The starting design was a 68-residue helical minibinder with no well-defined pose on its target, a YlbF family regulator from Thermincola. All structures and binding outcomes here were computational predictions, not measurements.

Target: MTVLEKAKELAQAIAECDELKEVRAAETRMTLDPDAQDILREFQIKQREFYNIQVNGGELTEEQKRDVERIENRMSQNEYIRKFVGAQERFEALLNSVNMIIAQAISGNSGCGCGDNGAADCCDSGCSGCN

Starting design: SSKSSSILRYLEAAVEAEKAAEKSDDDDGAIEAWQKLSELASSLSKGGDFSSRLAKLLIKIFILILAK

## Variant 1

Of the two, the starting design and the p.Ser6Pro, p.Val15Ala variant, the variant was the better predicted binder. A defined pose emerged, with the binder's first helix placing Ala15 against target Tyr51 and Gln54, while Pro6 grazed target Glu72. The smaller alanine may have allowed a closer approach, though neither change was tested alone. This became the parent sequence.

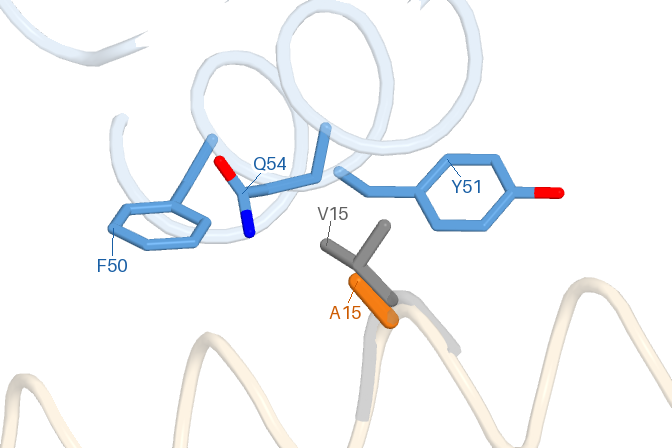
The binder's p.Val15Ala near target Phe50, Tyr51 and Gln54, with old side chains gray, new ones orange and target residues blue. Each close-up shows one of several predicted models, with close polar atoms joined by dashes; a bond that most other predictions lack is treated as absent in the text.

## Variant 2

The changes p.Tyr10Trp, p.Phe50Trp and p.Leu58Ile gave a far poorer predicted binder than the parent sequence. Binder Tyr10 and Leu58 had met target Phe43, while binder Phe50 lay against target Met75, Ser76, Arg82 and Val85. The pose became uncertain, perhaps because the tryptophans were too bulky.

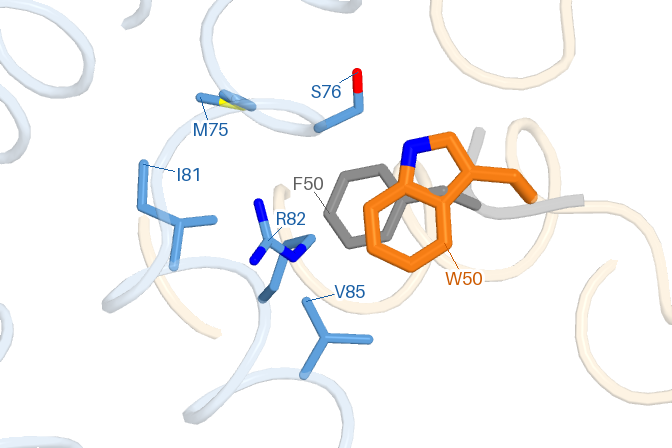
The binder's p.Phe50Trp beside target Met75, Arg82 and Val85.

## Variant 3

With p.Leu54Phe, p.Leu58Met and p.Lys60Tyr, the binder was expected to grip more loosely than the parent sequence. The leucines had rested on target Met75 and Phe43, and the lysine had paired with target Glu92. Reshaped packing or the missing charge could explain why no reliable pose remained.

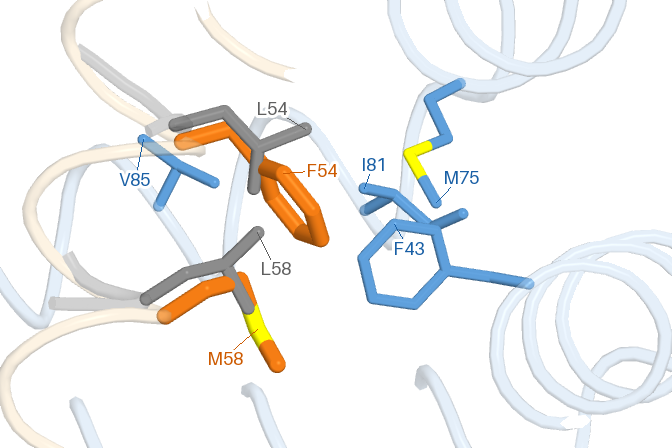
The binder's p.Leu54Phe and p.Leu58Met near target Phe43 and Met75.

## Variant 4

Carrying p.Ser38Arg, the binder was predicted to be about as strong as the parent sequence, which was retained. Neither side chain at this second-helix position made lasting contact with the target.

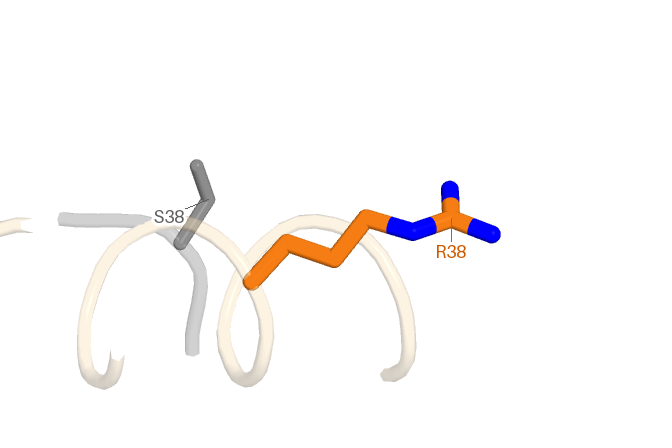
The binder's p.Ser38Arg, with no target residue close enough to draw.

## Variant 5

Between the parent sequence and the p.Leu11Val, p.Leu54Trp, p.Lys60Ile variant, the prediction strongly favored the parent. Binder Leu11 had nestled among target Phe43, Gln47, Phe50 and Val68. Shortening it, enlarging the residue facing target Met75 and removing the salt bridge to target Glu92 could each have unsettled the pose.

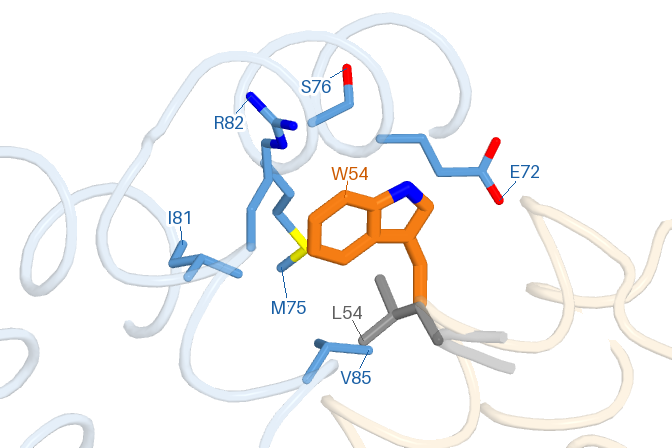
The binder's p.Leu54Trp near target Glu72, Met75 and Val85.

## Variant 6

Together, p.Tyr10Glu, p.Glu18Asn and p.Glu22Pro made a much poorer predicted binder than the parent sequence. Binder Tyr10 had hydrogen-bonded to target Gln47, while binder Glu18 touched target Tyr51 and binder Glu22 hydrogen-bonded to it. No clear pose survived, possibly because an aromatic ring was lost or proline disturbed the helix.

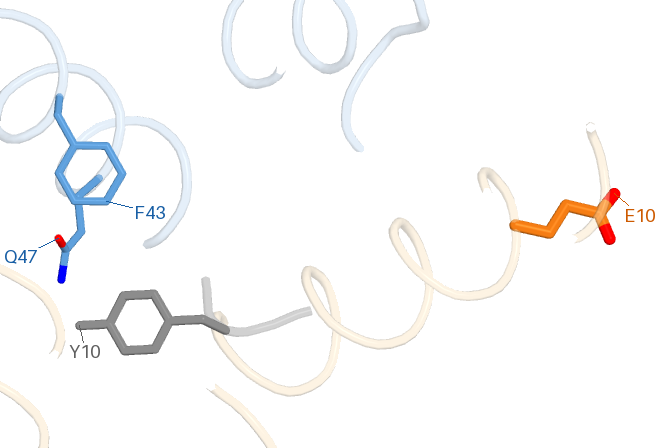
The binder's p.Tyr10Glu, laid onto the parent pose, near target Phe43 and Gln47.

## Variant 7

Once p.Leu11Gly, p.Glu18Gln and p.Phe50Tyr were made, the modelled grip was far looser than that of the parent sequence. Glycine removed the side chain facing target Phe43 and Phe50, and tyrosine added a hydroxyl to the ring that had met target Met75 and Val85. Either might explain the unresolved pose, as might the subtler change beside target Tyr51.

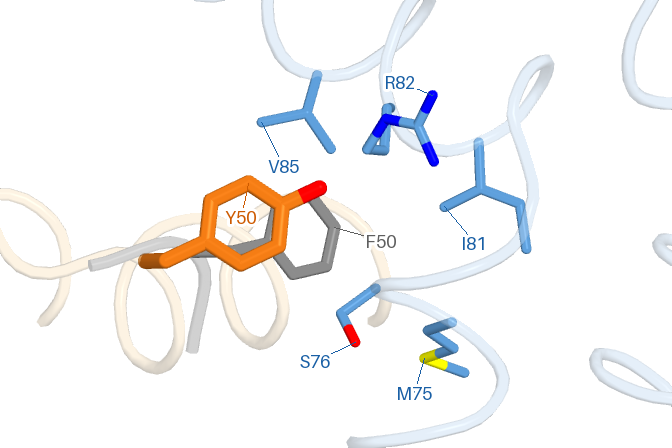
The binder's p.Phe50Tyr beside target Met75, Ser76 and Val85.

## Variant 8

Carrying p.Ile7Leu, p.Leu8Arg and p.Lys19Val, the binder was predicted to be stronger than the parent sequence. Leu7 kept isoleucine's contacts with target Phe43, Val68 and Glu72, adding a backbone hydrogen bond to the last. Arg8 exchanged target Val68 for Phe50 and Leu60, despite lying near the like-charged target Lys65. Val19 settled against target Tyr51 and Gln54, where lysine had only brushed Tyr51.

Binder Ala15 shifted to target Phe50, and binder Tyr10 lost its hydrogen bond. Broader packing plausibly outweighed that loss, and all three changes were carried forward.

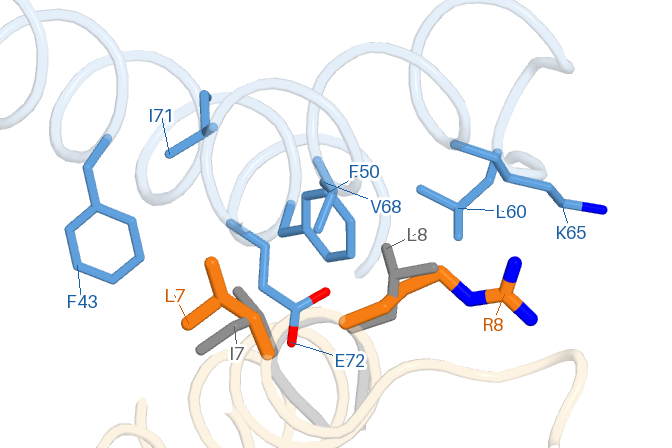
The binder's p.Ile7Leu and p.Leu8Arg among target Phe43, Phe50, Leu60, Lys65, Val68 and Glu72.

## Variant 9

Against the p.Leu7Asp, p.Glu16Gln variant, the parent sequence was by far the better predicted binder. Aspartate put a negative charge where leucine had met target Phe43, Val68 and the acidic Glu72. That seemed likelier to explain the loss of a defined pose than the mild change beside target Gln54.

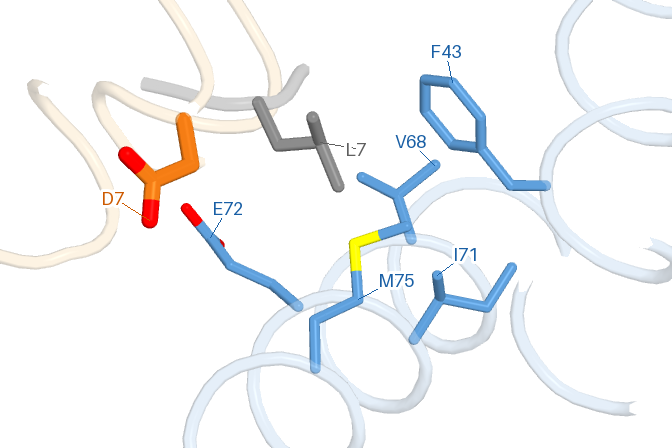
The binder's p.Leu7Asp, laid onto the parent pose, near target Phe43, Val68 and Glu72.

## Variant 10

The single change p.Leu7Phe gave a poorer predicted binder than the parent sequence. The ring additionally reached target Ile71 and Met75, but the backbone hydrogen bond to target Glu72 disappeared. Leucine's shape apparently suited this site better than a larger ring.

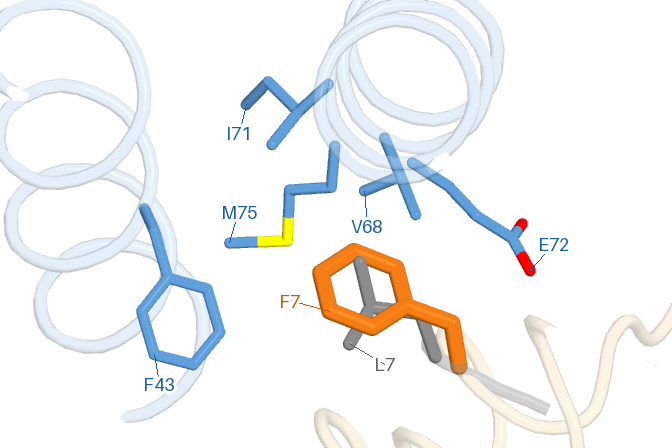
The binder's p.Leu7Phe among target Phe43, Val68, Ile71, Glu72 and Met75.

## Variant 11

With p.Pro6Leu, p.Arg8Lys and p.Leu11Phe, the binder was expected to hold far more loosely than the parent sequence. Proline had contributed little contact, whereas the arginine and leucine had both lain against target Phe50. The pose became unreliable, perhaps through crowding at binder position 11.

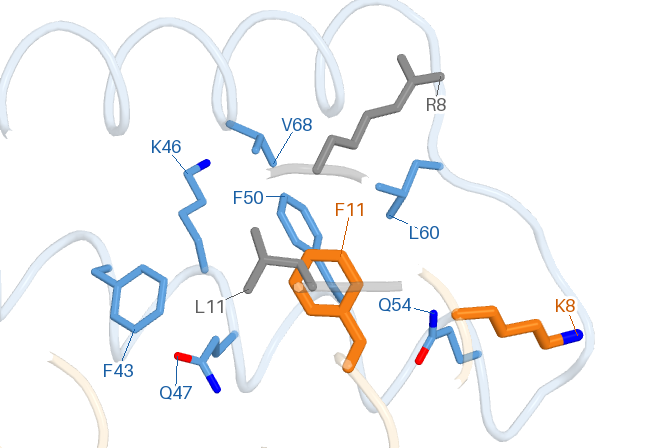
The binder's p.Leu11Phe and p.Arg8Lys near target Phe43, Phe50 and Leu60.

## Variant 12

Bearing p.Leu11Pro, p.Arg53Val and p.Leu57Trp, the binder was predicted to be much weaker than the parent sequence. Proline probably disrupted the first helix. In the third, valine removed a salt bridge to target Glu89, and tryptophan added bulk facing target Val85 and Gln88. No convincing pose emerged.

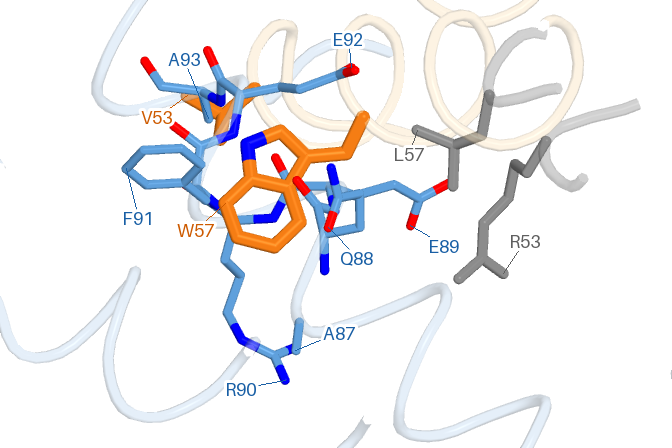
The binder's p.Leu57Trp and p.Arg53Val, laid onto the parent pose, near target Gln88, Glu89 and Glu92.

## Variant 13

Of the parent sequence and the p.Ser51Pro variant, the variant was the better predicted binder, and it became the new parent. Proline still touched target Glu72 but gave up serine's hydrogen bond, and binder Arg53 came near the like-charged target Arg82. These contacts did not explain the gain; proline may have stiffened the start of the third helix.

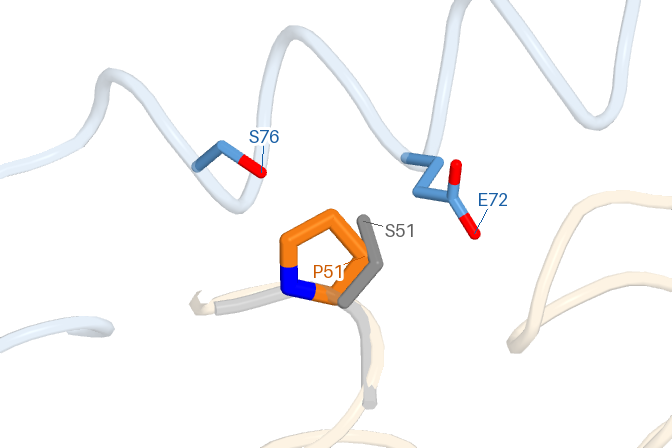
The binder's p.Ser51Pro beside target Glu72 and Ser76.

## Variant 14

The combination p.Leu11Met, p.Arg53Lys and p.Lys60Glu yielded a poorer predicted binder than the parent sequence. Met11 kept leucine's contacts and added target Lys46, and Lys53 preserved the salt bridge to target Glu89. Glu60, however, faced target Glu92 with a like charge instead of a salt bridge, a plausible contributor to the decline.

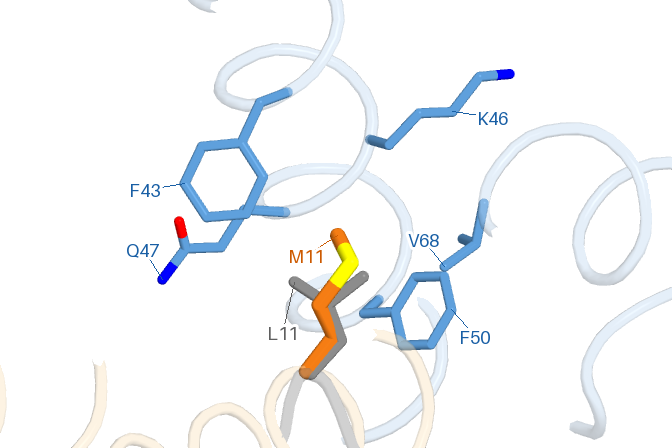
The binder's p.Leu11Met among target Phe43, Lys46, Gln47, Phe50 and Val68.

## Variant 15

After p.Phe50Leu and p.Arg53Tyr, the computed grip was far looser than that of the parent sequence. The binder lost both the ring spanning target Met75, Ser76, Ile81, Arg82 and Val85 and the charge pairing with target Glu89. Either loss could have left the pose undefined.

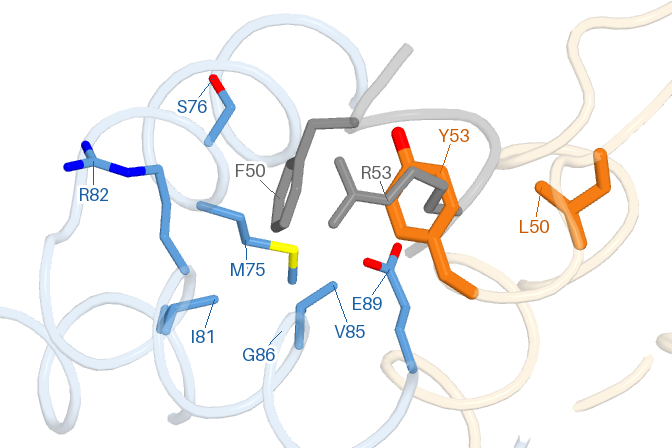
The binder's p.Arg53Tyr and p.Phe50Leu near target Met75, Arg82, Val85 and Glu89.

## Variant 16

Carrying p.Glu12Lys, p.Ala15Gln and p.Val19Ile, the binder was predicted to be far weaker than the parent sequence. Binder Glu12 and Ala15 had touched target Phe50, and binder Val19 had met target Tyr51 and Gln54. No stable placement was found, suggesting too much bulk or an unwelcome charge reversal.

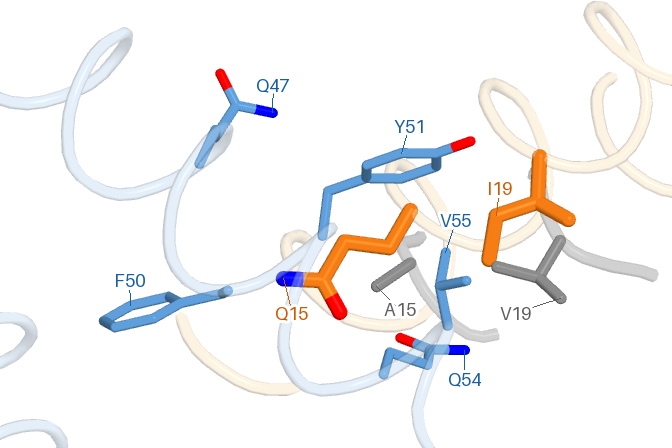
The binder's p.Ala15Gln and p.Val19Ile near target Phe50, Tyr51 and Gln54.

## Variant 17

Between the parent sequence and the p.Glu16Lys variant, neither was the better predicted binder, so the parent stayed. Lysine touched the uncharged target Gln54 as glutamate had, suggesting that charge mattered little here. Binder Glu12 lost contact with target Leu60 at no evident cost.

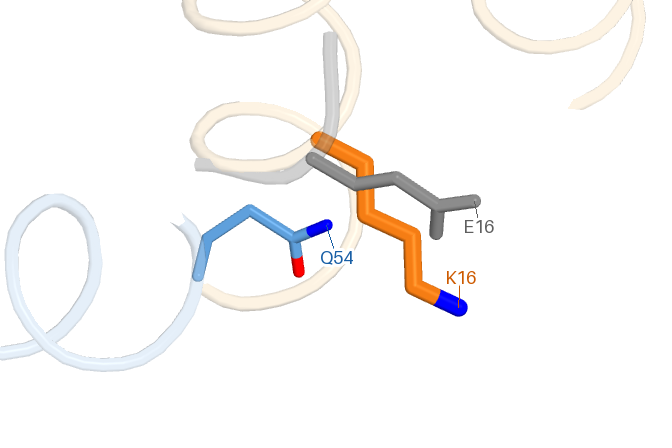
The binder's p.Glu16Lys beside target Gln54.

## Variant 18

Alone, p.Leu11Met gave a far poorer predicted binder than the parent sequence. Methionine held no steady target contact, and the binder's first helix also lost contacts with target Leu60 and Gln54. Methionine had stayed seated in variant 14, so it could evidently fit, but it seemed a less dependable anchor than leucine.

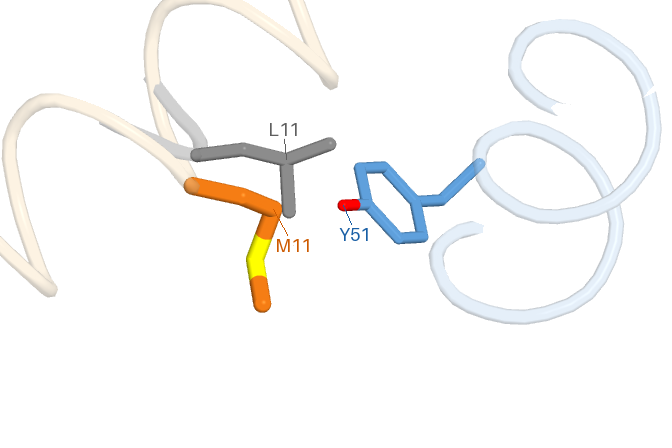
The binder's p.Leu11Met, with the parent laid onto the variant's pose, and target Tyr51.

## Variant 19

With p.Glu16Lys, p.Glu18Met and p.Leu57Thr, the binder was expected to grip more tightly than the parent sequence. Lys16 still met target Gln54, and Met18 offered target Tyr51 a nonpolar neighbor in place of an acid. The smaller Thr57 kept target Val85 and Gln88 but released Phe84. Binder Ile61 now reached target Phe84 and Gln88, and binder Leu7 reached target Ile71. Since p.Glu16Lys had been neutral alone, the other changes probably mattered more, though neither was isolated. All three were kept.

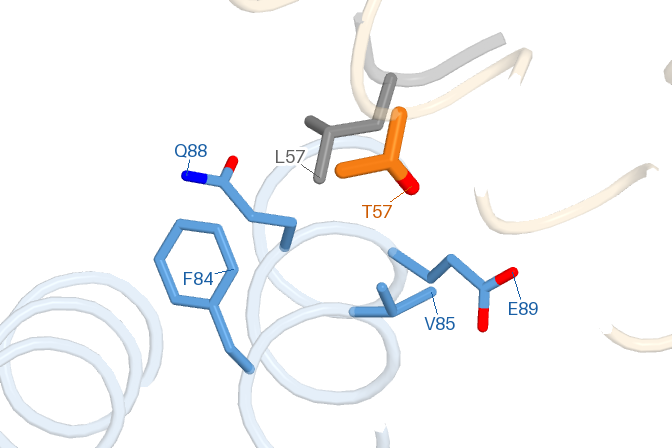
The binder's p.Leu57Thr near target Phe84, Val85, Gln88 and Glu89.

## What the target favored

Variant 19 was the best design overall, with a confidently modelled interface and far better predicted binding than the start.

Final design: SSKSSPLRRYLEAAAKAMVAAEKSDDDDGAIEAWQKLSELASSLSKGGDFPSRLAKTLIKIFILILAK

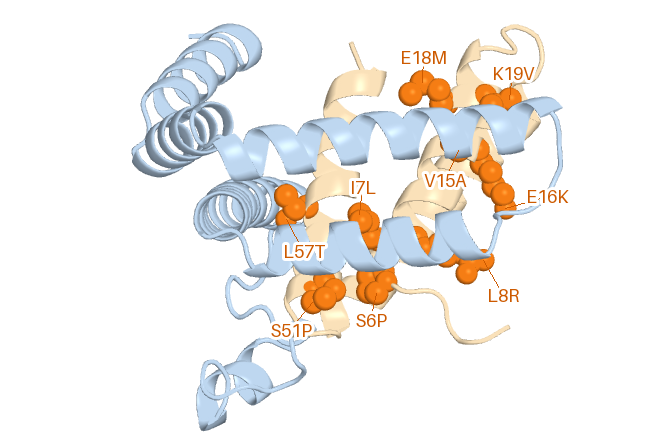
The final complex, with the target pale blue, the binder pale orange and side chains differing from the start as orange spheres.

The predictions favored a binder that engaged the target through its first and third helices. On the first, the clearest preferences were for leucine at position 7, against target Phe43, Val68, Ile71 and Glu72, and at position 11, against target Phe43, Gln47, Phe50 and Val68. The best design also had Arg8 and a small Ala15 against target Phe50, with nonpolar Met18 and Val19 against target Tyr51.

On the third helix, proline was favored at position 51. Grouped changes gave less certain support for binder Phe50 against target Arg82 and Val85, leucines at 54 and 58 against target Met75 and Phe43, a compact residue at 57, and positive charges at 53 and 60 opposite target Glu89 and Glu92.

The predictions argued against phenylalanine at binder position 7 and methionine at 11. More tentatively, they disfavored tryptophans in the interface, prolines in the middle of the first helix, and acidic side chains facing the target's glutamates.